# Substitutions in a minibinder against a PilZ domain-containing protein

The target is a PilZ domain-containing protein from Vibrionales, possibly a single domain of it.

Target sequence: MSQTDFEQKRKYYRLRYPKQERPVLRVKDQYYHICEVSEKGIRVLMANVASLYRGLSMAGTLRLNANTHIPVEGSLLRFDKNEVIFQLSKGPSLKNMVEEQRHIRKKYPTFFAKQRPIAAA

Starting binder sequence: MTLKEHYEILKKVSKKDLLKAFLAFYAFFQKNTASFTDEDDKILKKILNLLEELEKKFGIELKSPQ

The two are predicted to dock like this:
Amino acid sequence: MSQTDFEQKRKYYRLRYPKQERPVLRVKDQYYHICEVSEKGIRVLMANVASLYRGLSMAGTLRLNANTHIPVEGSLLRFDKNEVIFQLSKGPSLKNMVEEQRHIRKKYPTFFAKQRPIAAA
Amino acid sequence: MTLKEHYEILKKVSKKDLLKAFLAFYAFFQKNTASFTDEDDKILKKILNLLEELEKKFGIELKSPQ
Repeated sequence: MSQTDFEQKRKYYRLRYPKQERPVLRVKDQYYHICEVSEKGIRVLMANVASLYRGLSMAGTLRLNANTHIPVEGSLLRFDKNEVIFQLSKGPSLKNMVEEQRHIRKKYPTFFAKQRPIAAA
Repeated sequence: MTLKEHYEILKKVSKKDLLKAFLAFYAFFQKNTASFTDEDDKILKKILNLLEELEKKFGIELKSPQ
């Protein structure tokens, strides 16, 4: 099986969350809200980024809906204002991401529809 | 092709064709999931369980494309 064939034919999906449904990332004893989740990345709200740098390793636990806890590992990719993007070497599965999309679609259908890629059709 | 038709294809898929069938399902899912009904969600859950079974049966891991 070739993962390259998958990547060549499909766009990478990233799920944005409304504020009320943001997942929580625990790193050591610190908790952060997550704005966006995918199998390969997370966008984390961080108040203090002064000691952070590109390539910084991260390992933690991501809490998704339905009390689903996922171990995550990755490295800091870039900054975007008060948000930090981590690329993940270990993250949510396909099943996790499909269920998260279903959850947001059912609870926030208008929000979900607005974030969909234009590649529809 | 409908969601139910994707499910029926996956139920009968060989290891050789699994990747193609999965990619077709996933593209359909991403294109159409914003308008899924409760009936579609029931079929979707069956598909997810089936994909997990196929992963075990064929010893592979299915991941979404980037």

All structures and binding effects described here are computed predictions, not measurements.

## 1. Asp41Asn

The starting design serves as the baseline. Its Asp41, in helix 3, rests against target Arg102 and forms salt bridges with target Arg105 and Lys106. With Asp41Asn, affinity is predicted to fall sharply.

The variant cannot be placed reliably on the target. Asparagine has nearly the shape of aspartate but is neutral, which suggests that this basic patch needs a negative charge opposite it.

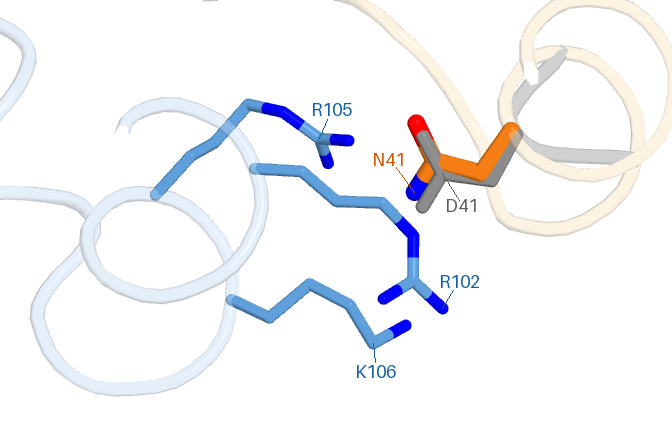
Asp41Asn overlaid on the baseline pose, with the old side chain in gray, the new one in orange and target Arg102, Arg105 and Lys106 in blue. Throughout, dashed lines are the polar contacts of just the one model drawn; the description keeps to bonds found in a majority of the models.

## 2. Phe29Thr

Phe29, in binder helix 2, lies against target Val98 and Gln101. If the binder is given Phe29Thr, it is expected to bind less well.

Threonine makes no lasting target contact. The binder shifts, and its Gln30 loses hydrogen bonding to target Arg116, although other contacts form. The short, polar side chain probably cannot fill the space left by the ring.

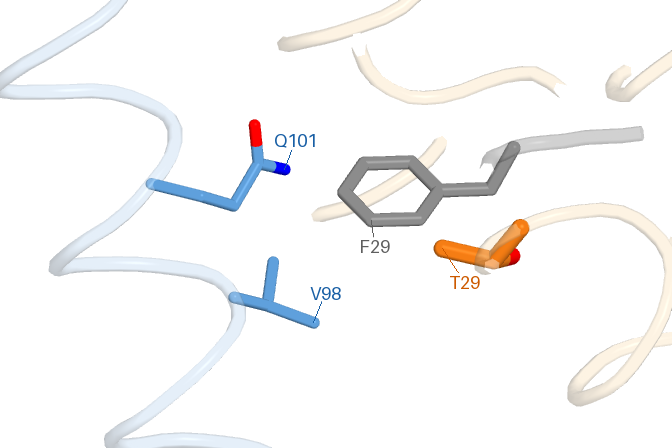
Phe29Thr with target Val98 and Gln101.

## 3. Leu48Phe

Leu48, in binder helix 3, touches target Val98. Leu48Phe leaves the design a much weaker binder in the prediction.

No dependable binding pose emerges. Both side chains are hydrophobic, so the likely problem is shape: a larger, rigid ring may not fit where leucine does.

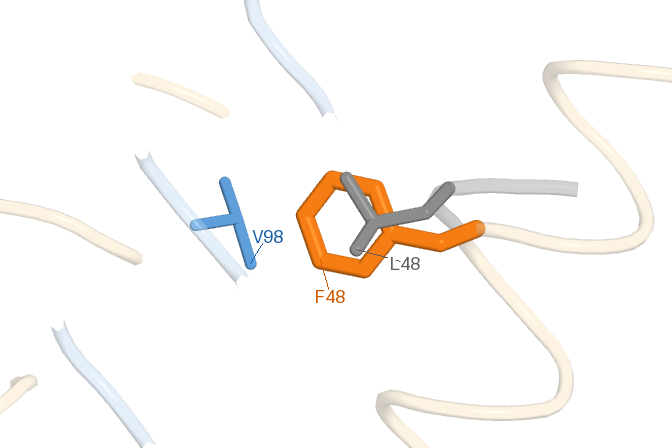
Leu48Phe with target Val98.

## 4. Asp38Ile

Asp38, in binder helix 3, forms a salt bridge with target Lys106. With Asp38Ile, computed affinity drops steeply.

Isoleucine leans on target Arg105 instead, and the binder changes position. A nonpolar contact appears to be a poor exchange for charge pairing on such a positive surface.

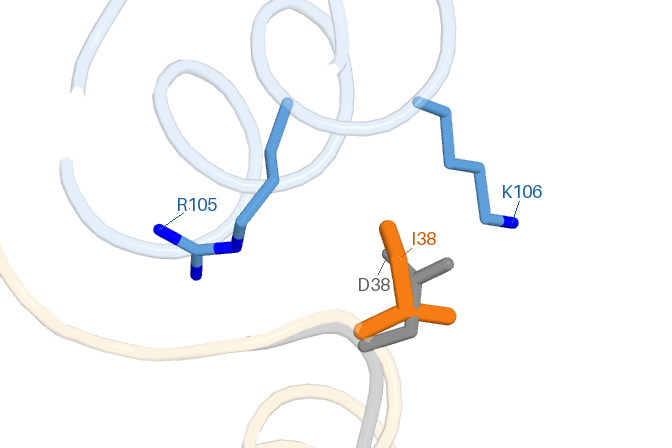
Asp38Ile with target Arg105 and Lys106, the baseline binder overlaid on the new pose.

## 5. Tyr26Phe

Tyr26, in binder helix 2, sits against target Leu94. Given Tyr26Phe, the design is predicted to bind far worse.

The ring still meets Leu94, but the pose moves and binder Gln30 loses contacts with target Tyr13 and Arg116. Only a hydroxyl has been removed, so it may help orient the binder, though the baseline contacts show no hydrogen bond to explain the loss.

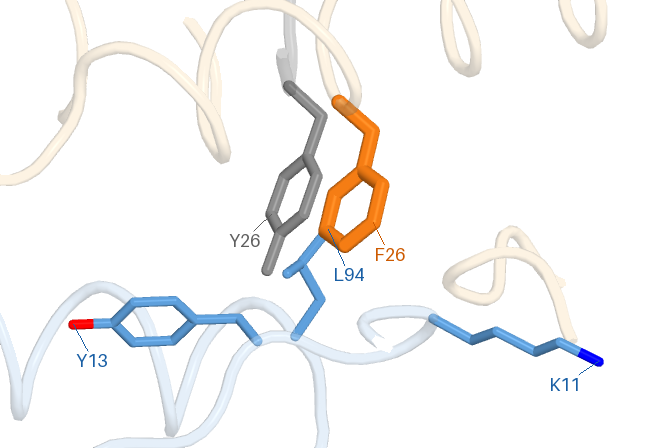
Tyr26Phe with target Lys11, Tyr13 and Leu94.

## 6. Ala34Pro

Ala34, in the loop between binder helices 2 and 3, contacts target Phe112. Ala34Pro makes for a weaker predicted binder.

Proline keeps that contact, but the pose shifts and neighboring binder Thr33 loses its own contact with Phe112. Proline restricts the backbone and may bend the loop into a less suitable shape.

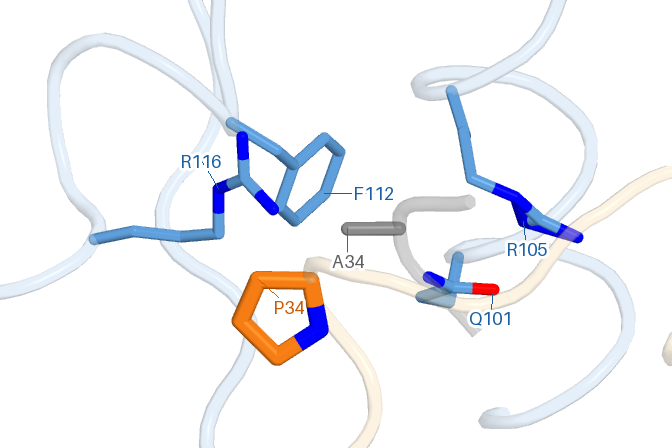
Ala34Pro with target Gln101, Arg105, Phe112 and Arg116.

## 7. Asp41Trp

Binder Asp41, which touches target Arg102 and pairs with Arg105 and Lys106, is here replaced by a large aromatic residue. With Asp41Trp, affinity is expected to decrease.

In a shifted pose, tryptophan lies against Arg102 without the salt bridges. Contact between its broad ring and the arginine may partly offset the missing charge, which would explain why it fares less badly than asparagine.

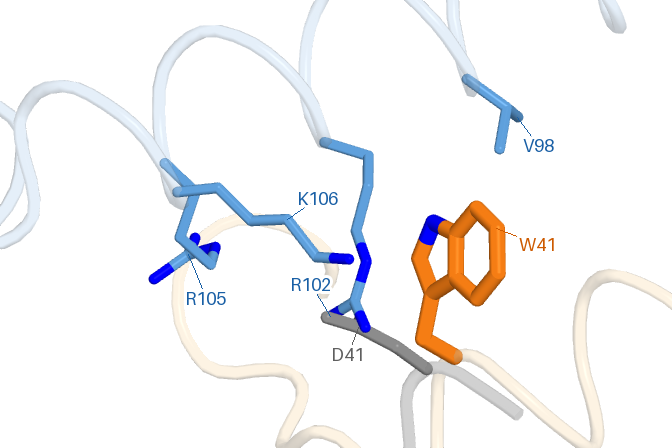
Asp41Trp with target Val98, Arg102, Arg105 and Lys106.

## 8. Asp41Ala

Asp41Ala trims the same binder side chain, facing target Arg102, Arg105 and Lys106, to a methyl group. Given this substitution, the design is predicted to bind much less well.

The complex has no convincing arrangement. Alanine offers neither charge nor a broad surface, so presumably nothing compensates for the salt bridges.

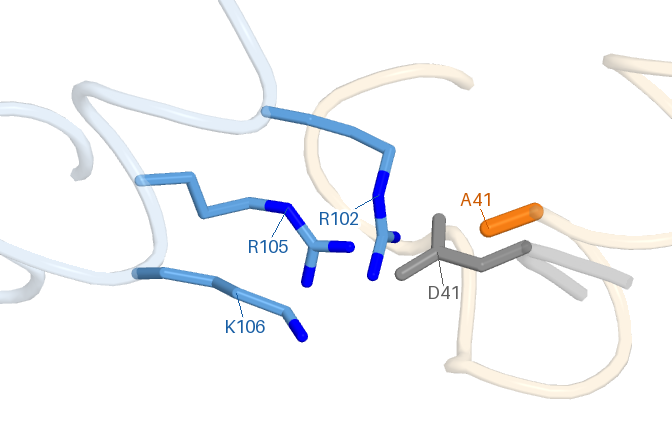
Asp41Ala with target Arg102, Arg105 and Lys106.

## 9. Thr33Trp

Binder loop residue Thr33 touches target Phe112 and makes a backbone hydrogen bond to target Arg105. Thr33Trp leaves a far weaker binder, as modelled.

Tryptophan reaches target Tyr13, Phe112 and Pro117, but the backbone bond disappears, as does the salt bridge from binder Asp38 to target Lys106. Making room for the ring seems to pull the binder away from its polar partners.

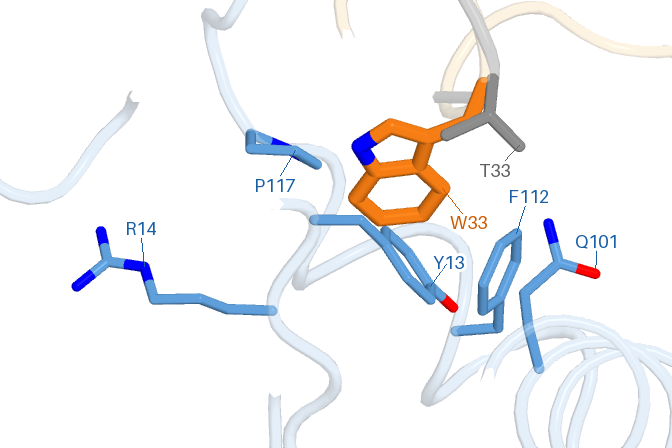
Thr33Trp with target Tyr13, Arg14, Gln101, Phe112 and Pro117, the baseline binder overlaid on the new pose.

## 10. Leu51Phe

Leu51, in binder helix 3, has no consistent contact with the target. With Leu51Phe, predicted affinity declines.

Phenylalanine makes none either, while adjacent binder Glu52 gains packing against target Lys95. These contacts do not explain the result; the ring may disturb the binder's own packing.

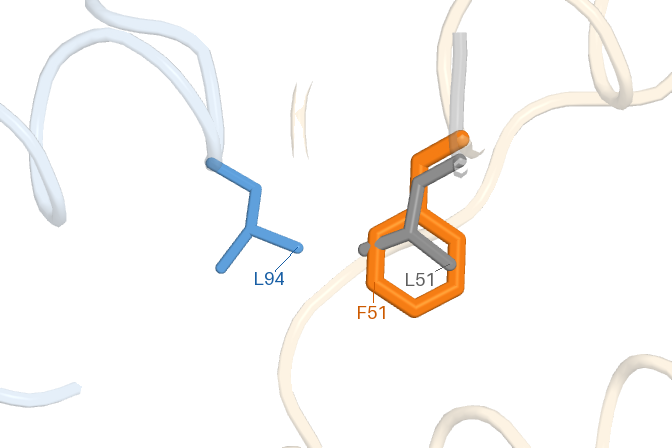
Leu51Phe with target Leu94.

## 11. Asp41Pro

Proline now replaces binder Asp41, the helical partner of target Arg102, Arg105 and Lys106. If the binder carries Asp41Pro, it is expected to bind far more weakly.

No reliable pose is found. The lost charge is again a likely cause, and proline may also distort helix 3.

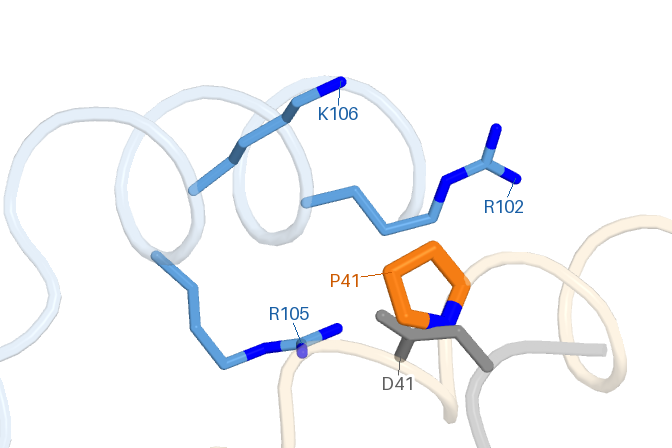
Asp41Pro with target Arg102, Arg105 and Lys106.

## 12. Glu55Ser

Glu55, in binder helix 3, makes no lasting target contact. Glu55Ser leaves the design a much stronger predicted binder, and this variant becomes the baseline.

Serine does not engage the target either, but the pose changes. Binder Tyr26 now lies against target Tyr12 and Tyr13 and hydrogen bonds to the Tyr13 backbone. Binder Glu52 gives up its salt bridge with target Lys95, and binder Gln30 a hydrogen bond to target Arg116. The benefit may come from the better seating of Tyr26, though the contacts do not show how serine brings this about.

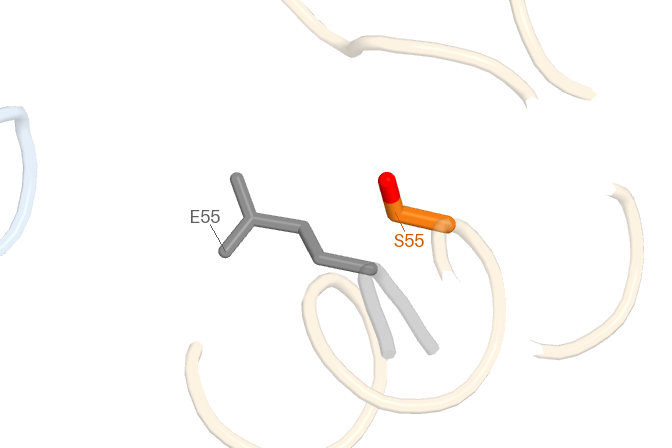
Glu55Ser, with no target residue near enough to be drawn.

## 13. Asp41Ala with Ser55

In the baseline carrying Ser55, binder Asp41 rests on target Arg102 and forms salt bridges with Arg102 and Arg105. With Asp41Ala, affinity is predicted to decrease greatly.

Once more the binder has no well-defined placement. The aspartate's partners have changed somewhat, but the interface evidently still depends on it.

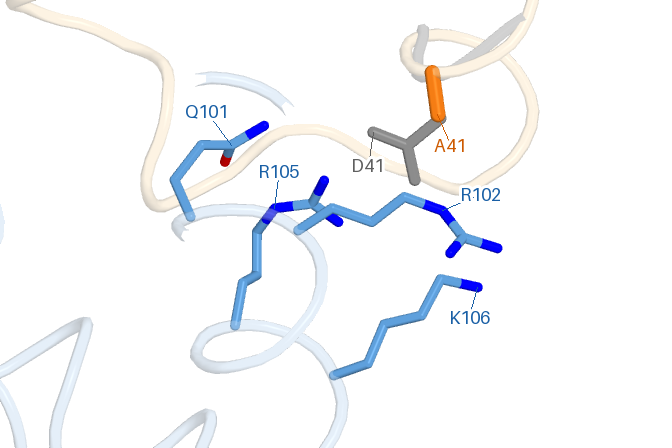
Asp41Ala overlaid on the baseline pose, with target Gln101, Arg102, Arg105 and Lys106.

## 14. Gln66Tyr

Gln66, at the binder's C terminus, only grazes target Tyr12. Given Gln66Tyr, the design is expected to bind about as well as before, and the baseline keeps glutamine.

Tyrosine settles against target Lys11, while binder Gln30 loses its hydrogen bond to the Lys11 backbone. The changes may cancel, or the chain end may be too mobile to contribute much.

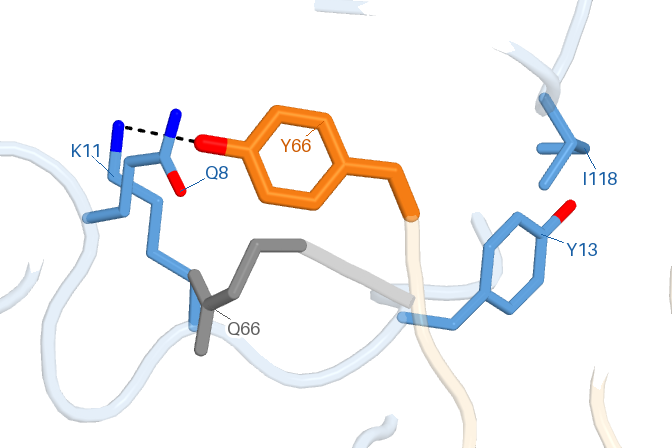
Gln66Tyr with target Gln8, Lys11, Tyr13 and Ile118, the baseline binder overlaid on the new pose.

## 15. Leu44Val

Leu44, in binder helix 3, presses against target Val98. Leu44Val yields a much weaker binder in the computation.

The shorter valine scarcely reaches Val98. The binder shifts, and its Tyr26 loses contact with target Tyr12 and hydrogen bonds to target Glu39 and the Tyr13 backbone. Binder Glu52 regains its salt bridge with target Lys95, apparently without making up the loss. Leucine's length probably helps hold the whole interface in register.

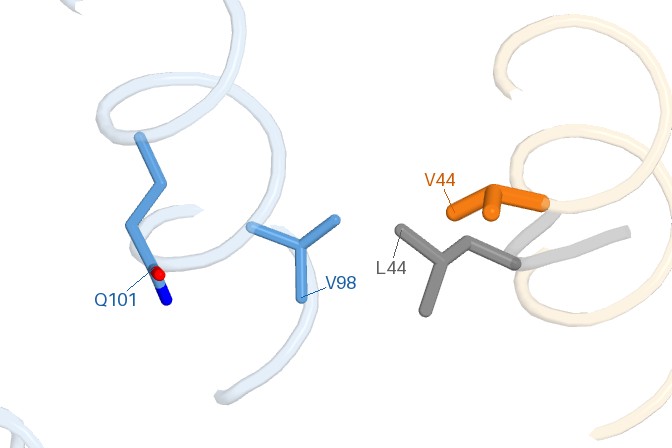
Leu44Val with target Val98 and Gln101.

## 16. Lys63Phe

Lys63, in the binder's C-terminal loop, has no stable target partner. With Lys63Phe, affinity is predicted to increase, and the substitution joins Glu55Ser in the baseline.

Phenylalanine lies against target Leu94. As the pose adjusts, binder Leu19 meets target Met1 and Phe6, and binder Phe22 also meets Phe6. A nonpolar side chain here probably fastens the tail to the target and extends the hydrophobic interface.

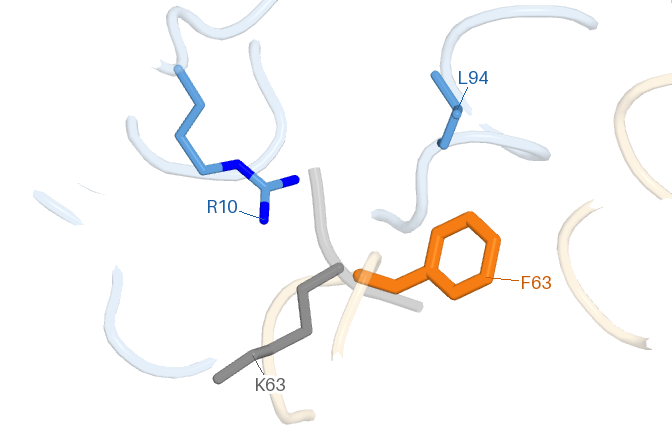
Lys63Phe with target Arg10 and Leu94.

## 17. Phe63Ile

Binder Phe63, now resting on target Leu94, is exchanged for a branched aliphatic residue. Phe63Ile leaves an about equally good predicted binder, and the baseline retains phenylalanine.

Isoleucine also contacts Leu94. Binder Phe22 gains contact with target Arg10, while binder Glu52 and Glu61 lose their links to target Lys95 and Gln3, respectively. Position 63 seems to benefit from hydrophobic bulk, whether aromatic or not.

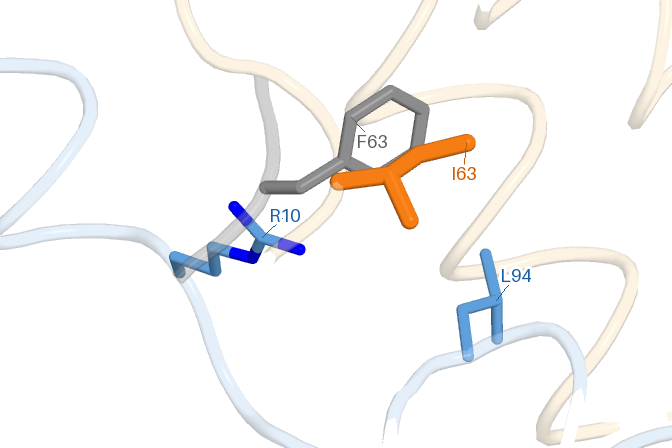
Phe63Ile with target Arg10 and Leu94.

## 18. Phe36Glu

Binder loop residue Phe36 hydrogen bonds to target Arg105 through its backbone. If the binder is given Phe36Glu, it is predicted to bind worse, so the baseline stands.

Despite its complementary charge, glutamate only brushes Arg105. Binder Thr33 loses its contacts with target Tyr13 and Gln101, and binder Asn32 engages Tyr13 instead. The phenylalanine side chain may support the loop shape that presents the backbone to the target.

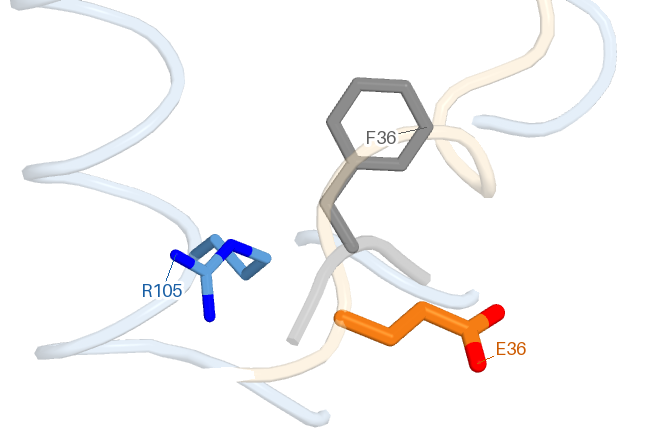
Phe36Glu with target Arg105.

## The resulting design and what the target favors

The best design is variant 16, which carries Glu55Ser and Lys63Phe. Its interface is modelled with confidence, and it is predicted to bind far better than the starting design.

Final binder sequence: MTLKEHYEILKKVSKKDLLKAFLAFYAFFQKNTASFTDEDDKILKKILNLLEELSKKFGIELFSPQ

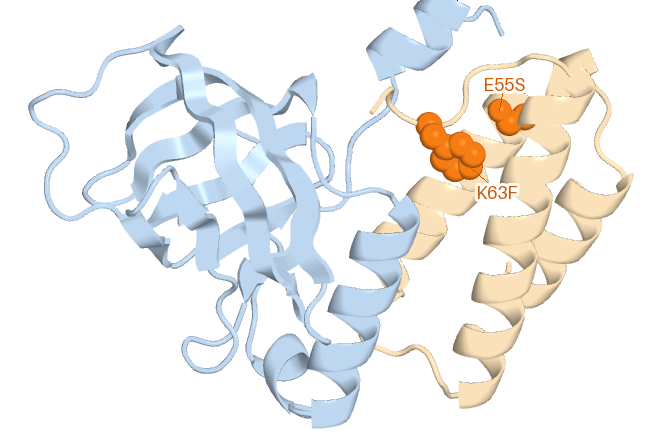
The final complex, with the target in pale blue, the binder in pale orange and the side chains that differ from the start as orange spheres.

The predictions favor acidic residues opposite the target's basic helix. Binder Asp41 pairs with target Arg102 and Arg105, and binder Asp38 with target Lys106. Every neutral replacement tried at these positions lowers predicted affinity.

Beside this patch, target Leu94 and Val98 favor closely fitted hydrophobic side chains: phenylalanine at binder position 29, leucine at 44 and 48, and phenylalanine or isoleucine at 63. Binder position 26 favors tyrosine, which in the final model combines ring packing with hydrogen bonds to target Glu39 and the Tyr13 backbone. Serine is preferred to glutamate at binder position 55, apparently for indirect reasons, while position 66 accepts glutamine or tyrosine.

On the binder, the predictions argue against shortening residues 29 or 44, enlarging 48 or 51 to phenylalanine, and removing the Tyr26 hydroxyl. They also favor keeping Thr33, Ala34 and Phe36 in the loop that meets target Arg105 and Phe112, and avoiding the bulky ring, proline and negative charge tried at those respective positions.